# A minibinder against ribose 5-phosphate isomerase B

The surface covered by the binder runs from a set of strands, across loops bearing aromatic and acidic side chains, to neighboring helices. It belongs to ribose 5-phosphate isomerase B from the Bacteroidota/Chlorobiota group. All structures and binding effects described here were computed, and none was measured.

Target sequence: MIIPIASDHAGYEAKETTKKILESMGFTPVDFGTHSPDSVDYPDFAIQVAAKVNNGEHNQGILICGSGQGMCMTANKYPNVRGALVYNPDVASITRQHNNANILCLPGRELTKEQLETILNSWFKTEFEGGRHERRVNKIQSLTEKKN

Starting binder, 94 residues: SNAERHRRALLKLYQEALAVNQKWLKKTQKRLKALSKEFRADYRKYKRQGLSEAEIQRRLRDLRQEINDTIEAIAQFQKTIRDAQREIRRLRAQ

Structure prediction before any mutation:
């Protein structure tokens, strides 16, 4: 699976580690930046990944910042994006199973390599359950879509 | 085929990532020019004020660090760009 990935400056090291873990799992990460410890505006990088998931070009993406919050907030402005802030493997499994989350948002300052490994394994091995969860997930877009 | 769809999707994504990283490389190079100009201007100002070289370097420590960090960022953007270009060439040759 091809996975667009980006971070801000605070998520840079975790992004580099995540790319190596994804490669070891047989995935193909494609990196949109940043590559600098200098302060950047996280939305500039979030949109590069979120837009591609939103328009159906890629099934999933990964966004990393310090806390994961800003990336998640920005990604969730896109109607077909379901960004999830994930800090442990149980949350990764539940949000995939029940919420059909399609963008993994990670708190880059808070996670060790081992924690990243367990989160990524749980996220990518877990399938959406469908059924009543599909009805609920579809309401995210239908109830928030603006009409003109 | 599935393999051909995968190749095309990957090629397109690397092309897009290349463009984004080139844009940010340009911005970072412009930042380096601006920081270097500021460093020289501040250095000349402090020298005119009669400050010792030691005091000038102390006042410029943070700006020097920003310059060094920006140089490292440029190197990292350049590496990612070279890697993307290599992958694009590889995928086009298939």
């Amino acid at each position: 699976m091809i996975i667009p990935i980006a971070s801000d400056h605070a998520g840079y090291e975790a992004k580099e580690t995540t790319k190596k873990i994804l490669e070891s799992m047989g995935f193909t990460p494609v990196d949109f930046g940043t590559h600098s410890p200098d302060s950047v505006d996280y939305p500039d990088f979030a949109i590069q990944v979120a837009a591609k998931v939103n328009n159906g070009e890629h099934n999933q993406g990964i966004l990393i910042c310090g806390s994961g919050q800003g990336m998640c907030m920005t990604a969730n402005k896109y109607p077909n994006v379901r960004g999830a802030l994930v800090y442990n493997p149980d949350v990764a499994s539940i949000t995939r199973q029940h919420n059909n989350a399609n963008i993994l948002c990670l708190p880059g300052r808070e996670l060790t390599k081992e924690q990243l490994e367990t989160i990524l394994n749980s996220w990518f091995k877990t399938e959406f359950e469908g059924g009543r969860h599909e009805r609920r997930v579809n309401k995210i877009q239908s109830l928030t879509e603006k009409k003109n | 085929s599935n393999a051909e769809r995968h190749r095309r999707a990957l090629l397109k994504l690397y092309q897009e990532a290349l463009a984004v990283n080139q844009k940010w490389l340009k911005k970072t190079q412009k930042r380096l020019k601006a920081l270097s100009k500021e460093f020289r201007a501040d250095y000349r100002k402090y020298k005119r004020q009669g400050l010792s070289e030691a005091e000038i370097q102390r006042r410029l420590r943070d700006l020097r660090q920003e310059i060094n960090d920006t140089i490292e960022a440029i190197a990292q953007f350049q590496k990612t760009i070279r890697d993307a270009q290599r992958e694009i060439r590889r995928l086009r040759a298939q």

The binder's first helix lay across the target's Ile2, Val30 and Phe32 and reached Phe45. Its second helix met the target loop around His35. Each variant was built on the best design so far, called the reference, and compared with it.

## H6R and D69S

The binder's His6, in the first helix, rested on the target's Ile2, and its Asp69, in the second, lay against the target's Pro37. The predicted binding outcome was a gain, and this variant became the reference.

Arg6 kept the Ile2 contact and added a hydrogen bond to the target's Thr28, while Ser69 only grazed Pro37. Removing a negative charge near the target's Asp38 may have helped, but this variant cannot separate the two changes.

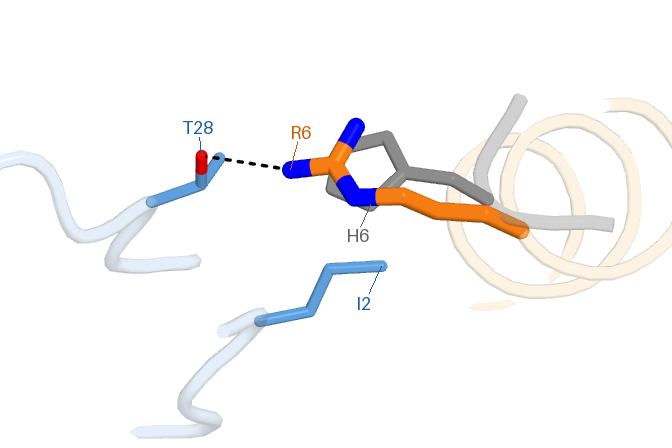
H6R beside the target's Ile2 and Thr28, with the old side chain in gray, the new one in orange and target residues in blue. Only one of the repeated predictions is pictured each time, with dashes for its possible hydrogen bonds; some don't hold up in repeat predictions, and the text doesn't count them.

## W24Q and F77L

The binder's Trp24 packed against the target's Asp44 and Phe45, and its Phe77 against the target's His35. The variant was predicted to bind far less strongly than the reference and was dropped.

No reliable bound arrangement emerged. Glutamine cannot match the broad nonpolar face of tryptophan, which may explain the loss, but both helices lost an aromatic ring at once.

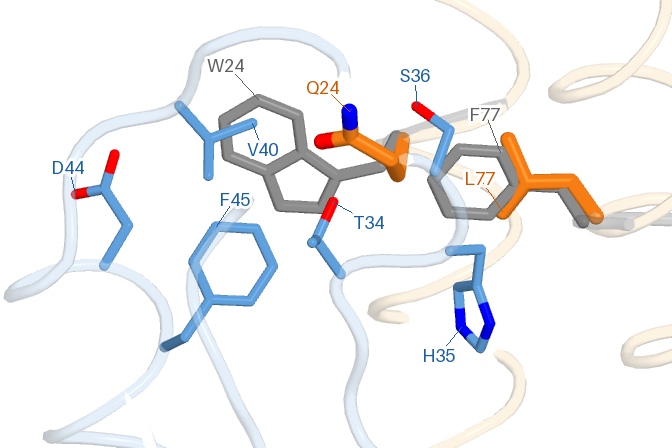
W24Q and F77L with the target's His35, Asp44, Phe45 and nearby residues.

## T70R and F77R

In the binder's second helix, Thr70 lightly brushed the target's Asp38, and Phe77 lay on the target's His35. Following these changes, the modelled complex was much less stable, so neither was kept.

Arg70 still hardly reached Asp38. Arg77 stayed on His35 and hydrogen-bonded to the target's Thr34. The binder's Asn21 gained packing on His35, while its Ala73 left the target's Ser36. These contacts do not explain so large a loss.

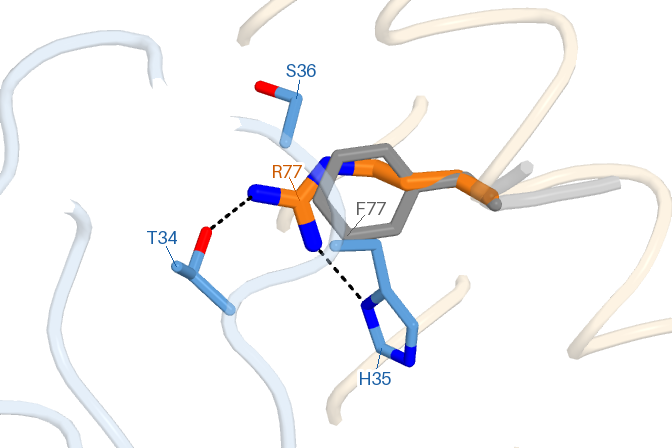
F77R beside the target's Thr34, His35 and Ser36.

## A17V

The binder's Ala17 sat midway along the first helix, against the target's Phe32. According to the prediction, valine made the binder far worse at holding the target, and alanine stayed.

The variant could not be placed on the target with confidence. Valine adds two methyl groups close to the backbone, which probably left the helix too little room to settle over the ring.

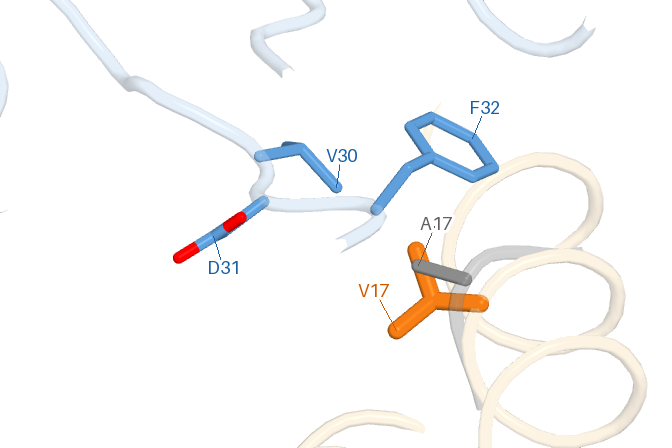
A17V with the target's Val30, Asp31 and Phe32.

## R6P, K12R and F77T

The binder's Arg6 contacted the target's Ile2 and Thr28, its Lys12 formed a salt bridge with the target's Glu57, and its Phe77 covered the target's His35. Against the reference, the computed outcome was a large loss, and the variant was discarded.

Pro6 scarcely touched Ile2, Arg12 found no lasting partner, and Thr77 remained on His35. Proline lacks the backbone NH used in helical hydrogen bonding and may have disturbed the first helix. The lost salt bridge or the threonine could also have contributed.

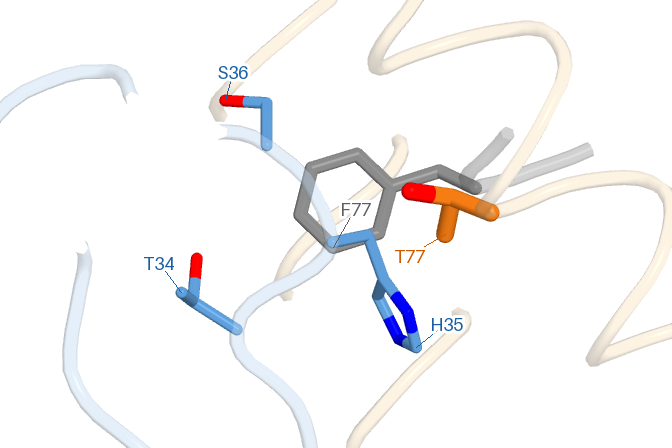
F77T beside the target's Thr34, His35 and Ser36.

## N21F and Q76A

The binder's Asn21 hydrogen-bonded to the target's Asp31 backbone and His35. Its Gln76 also lay on His35 and hydrogen-bonded to the target's Tyr12. In the model, this variant seemed to bind much more weakly, and the reference stood.

Phe21 packed on the target's Phe32 and His35, whereas Ala76 made only glancing contacts. The binder's Ala73 met the target's Asp38, but its Arg6, Leu13 and Glu16 lost their packing on the target's Ile2, Pro4 and Phe32, respectively. The bulky ring may have levered the first helix away, although shortening residue 76 could matter too.

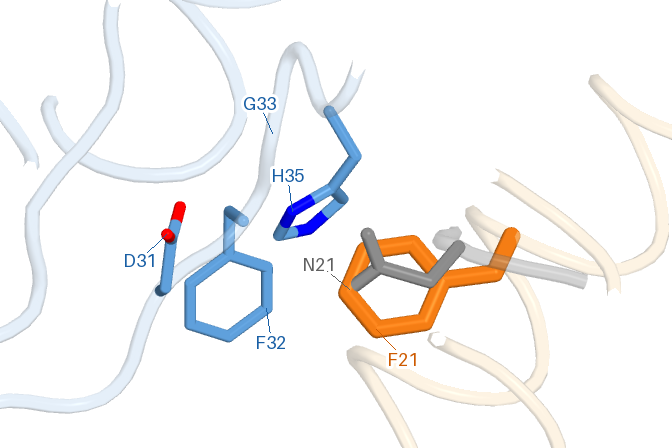
N21F with the target's Asp31, Phe32, Gly33 and His35.

## Q76K and T80A

The binder's Gln76 touched the target's Tyr12 and His35, and its Thr80 both packed on and hydrogen-bonded to His35. Following the two changes, the complex was predicted to be more stable, and both entered the reference.

Lys76 rested on Tyr12 and Ala80 on His35, neither with a hydrogen bond. Meanwhile, the binder's Ser69 and Thr70 gained hydrogen bonds to the target's Asp38. The second helix may have settled more favorably against the loop, though neither change can take the credit alone.

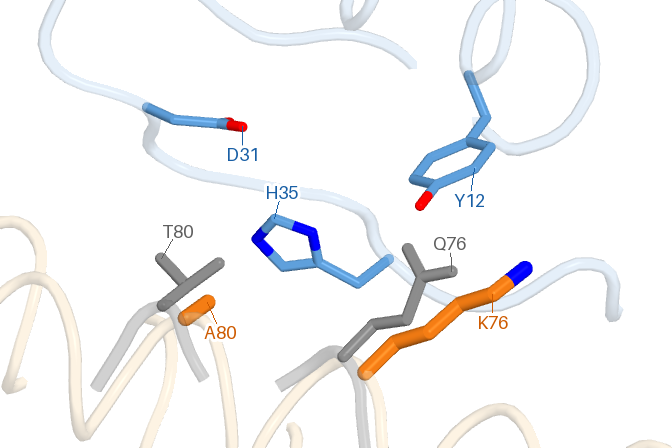
Q76K and T80A with the target's Tyr12, Asp31 and His35.

## A9L

The binder's Ala9 made only faint contact with the target's Ile2 and His58. According to the prediction, leucine made the binder no better or worse at holding the target, so it was not adopted.

Leu9 brushed the same residues and the target's Glu57. A larger nonpolar side chain helps mainly when it becomes buried, and this one apparently stayed at the rim.

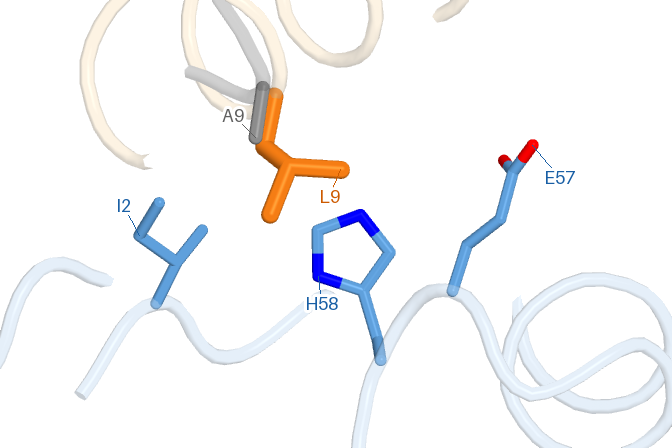
A9L with the target's Ile2, Glu57 and His58.

## Y14F, V20A and R31Y

Along the binder's first helix, Tyr14 lay on the target's Val30, Val20 on the target's Phe32 and Gln48, and Arg31 formed a salt bridge with the target's Asp38. The predicted outcome was a heavy loss, leaving the reference unchanged.

No dependable model of the complex resulted. Shrinking Val20 may have opened a gap over Phe32, but with two other changes present, the cause is unresolved.

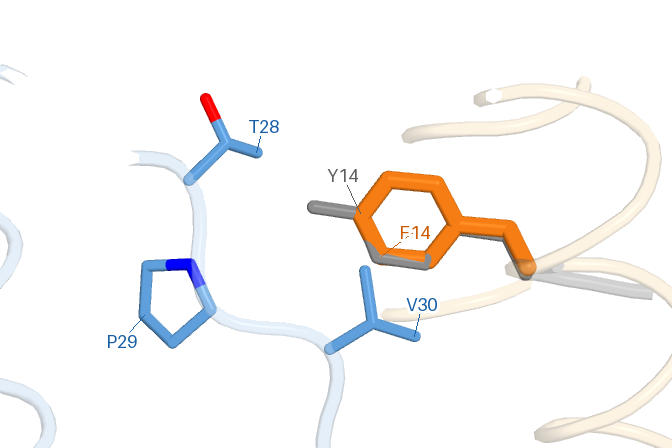
Y14F beside the target's Thr28, Pro29 and Val30.

## N21A

In the current reference, the binder's Asn21 hydrogen-bonded to the backbone of the target's Asp31. The alanine variant was predicted to bind more strongly and became the new reference.

Ala21 only grazed the target's His35, while the binder's Lys76 gained packing on the target's Ser36 and Pro37. The binder's Arg31 and Ser69 lost their polar links to the target's Asp38, and its Leu13 left the target's Pro4. Alanine favors helices, and a buried amide must repay the cost of shedding water, so the hydrogen bond may have been worth little. A preference for a small residue would also fit the earlier phenylalanine variant.

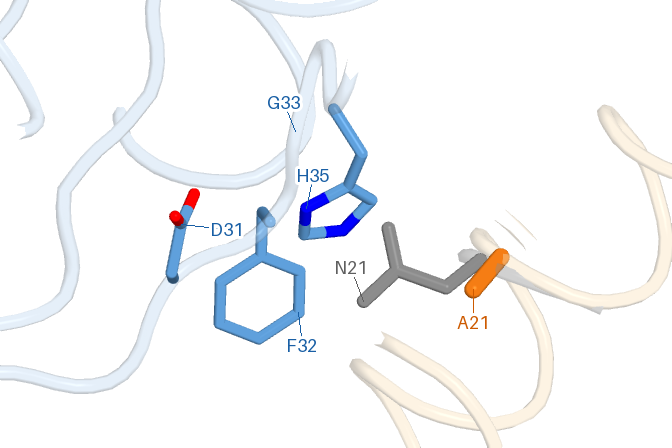
N21A with the target's Asp31, Phe32, Gly33 and His35.

## R6H and K76Q

These changes restored two starting residues. The binder's Arg6 had contacted the target's Ile2 and Thr28, and its Lys76 the target's His35, Ser36 and Pro37. Afterwards, the modelled complex was about equally stable, and the reference was retained.

His6 kept only Ile2, Gln76 kept only Ser36, and the binder's Leu13 returned to the target's Pro4. The lost contacts were apparently dispensable or compensated for.

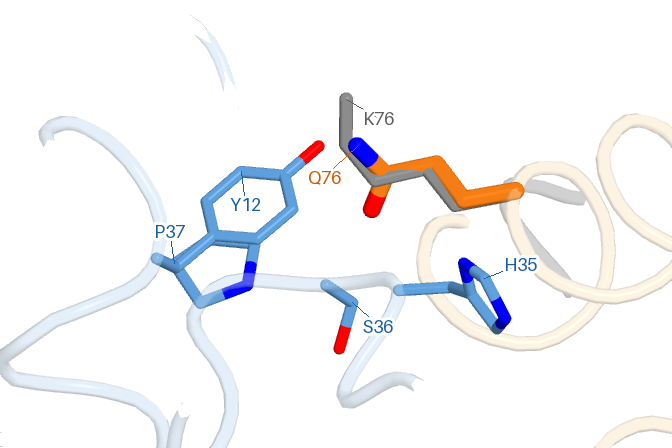
K76Q with the target's Tyr12, His35, Ser36 and Pro37.

## A17N

The binder's Ala17 still packed on the target's Phe32. According to the prediction, asparagine made the binder much worse at holding the target, and it was rejected.

As with valine, no trustworthy bound structure was found. Since a nonpolar and a polar replacement both fared badly, limited space is the likeliest shared reason, though both also favor helices less than alanine does.

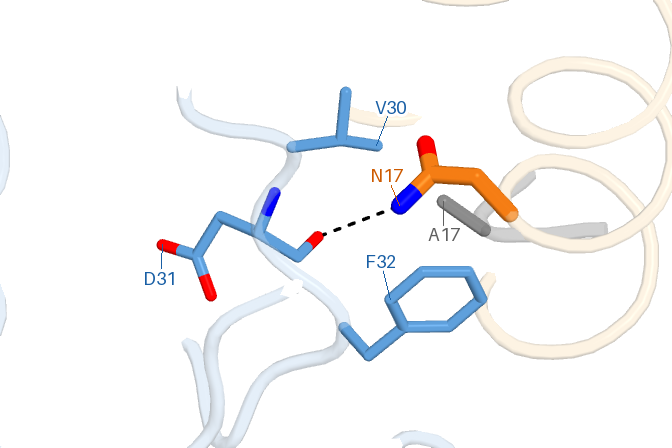
A17N with the target's Val30, Asp31 and Phe32.

## F77M

The binder's Phe77 lay against the target's His35. With the reference as the point of comparison, the computed outcome for methionine was a wash, and phenylalanine stayed.

Met77 only skimmed His35 and the target's Ser36. The ring therefore seemed unnecessary here, a warning against blaming the earlier combined losses simply on its removal.

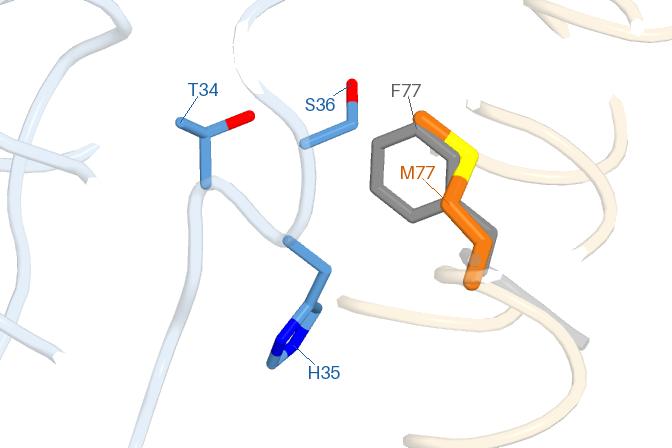
F77M beside the target's Thr34, His35 and Ser36.

## Y14R, E16D and K76N

The binder's Tyr14 covered the target's Val30. Its Glu16 packed on the target's Phe32 and formed a salt bridge with the target's Lys52, close to the like-charged Glu57. Its Lys76 lay along the target loop from His35 to Pro37. The variant was predicted to bind about as strongly as the reference and was not carried forward.

Arg14 still packed on Val30, Asp16 reproduced the glutamate's contacts, and Asn76 retained Ser36. The binder's Leu13 regained the target's Pro4, while its Lys12 came near the like-charged Lys52. Preserving the main contacts probably made these changes tolerable.

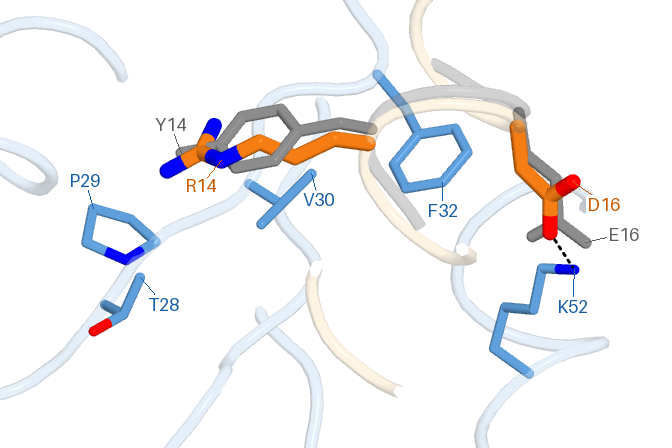
E16D and Y14R with the target's Thr28, Pro29, Val30, Phe32 and Lys52.

## R6H

The binder's Arg6 lay on the target's Ile2 and hydrogen-bonded to the target's Thr28. With histidine there, the modelled complex was about as stable as before, and arginine stayed.

His6 held on to Ile2 without the hydrogen bond, and the binder's Leu13 again reached the target's Pro4. The bond to Thr28 thus seemed to add little. This hints that D69S drove the first variant's predicted gain, though the rest of the binder had since changed.

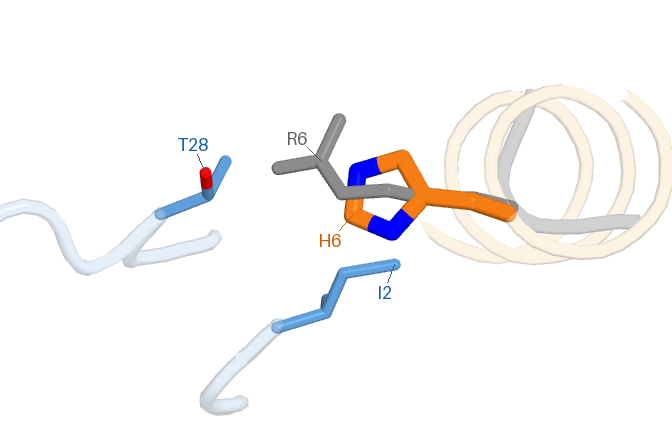
R6H beside the target's Ile2 and Thr28.

## Y14W, E66Q and F77Q

The binder's Tyr14 rested on the target's Val30 and its Phe77 on the target's His35, while its Glu66, in the second helix, had no consistent partner. According to the prediction, these changes made the binder better at holding the target, and all three were kept.

Trp14 packed on Val30, Gln77 scarcely met His35, and Gln66 remained without a partner. The binder's Leu13 regained the target's Pro4, and its Lys76 left the target's Pro37. Tryptophan may cover the strand better, or losing a negative charge may suit this acidic surface, but the contacts do not single out a cause.

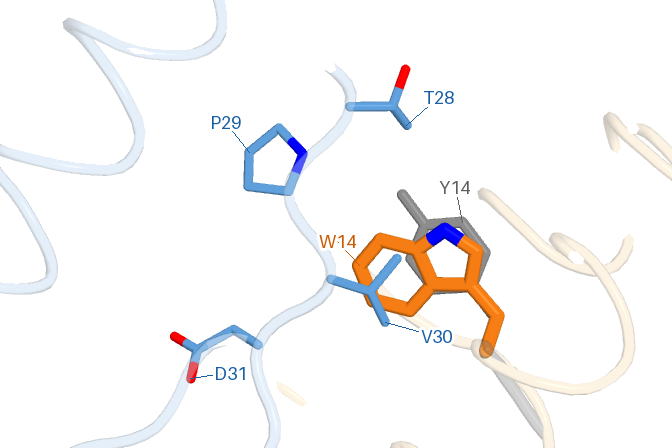
Y14W beside the target's Thr28, Pro29, Val30 and Asp31.

## The final design

That last variant was the best overall. It carried H6R, Y14W, N21A, E66Q, D69S, Q76K, F77Q and T80A, had a confidently modelled interface, and was predicted to bind far better than the starting binder.

Final binder: SNAERRRRALLKLWQEALAVAQKWLKKTQKRLKALSKEFRADYRKYKRQGLSEAEIQRRLRDLRQQINSTIEAIAKQQKAIRDAQREIRRLRAQ

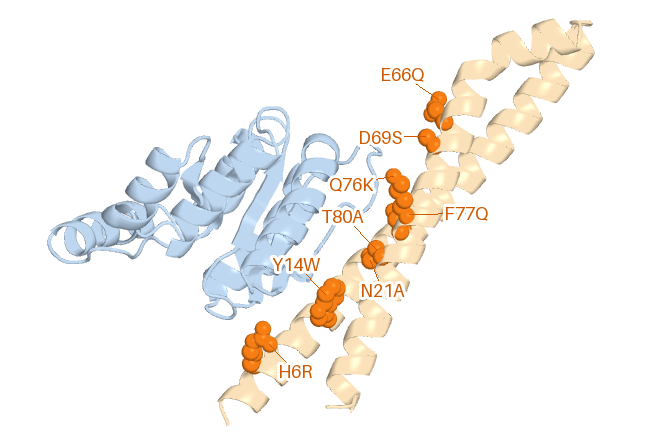
The whole final complex, with the target in pale blue, the binder in pale orange and the side chains that differ from the start as orange spheres.

## What this target wants from a binder

The predictions favor a helix laid closely over the target's Val30 and Phe32. The binder's Leu13, Ala17 and Val20 surrounded Phe32, with Leu10 on the target's Ile2 and Thr28 at one end and Trp24 on the target's Asp44 and Phe45 at the other. The clearest preferences were for alanine at binder positions 17 and 21. Val20 and Trp24 look worth keeping, although they were only changed in combination, and the two leucines were never varied.

Binder position 14 accepted tyrosine, arginine or tryptophan over Val30. The models kept a lysine at 12 facing the target's Glu57 and an acidic residue at 16 facing its Lys52. The second helix needed only light contact with the target loop from His35 to Asp38, and the favored designs had alanine at 80 and neutral residues at 66 and 69. Positions 6, 76 and 77 each tolerated more than one side chain.

The predictions argue against enlarging Ala17 and, less certainly, against bulk at 21, proline at 6, or arginines at 70 and 77 together. On this surface, they favor a close fit over extra hydrogen bonds.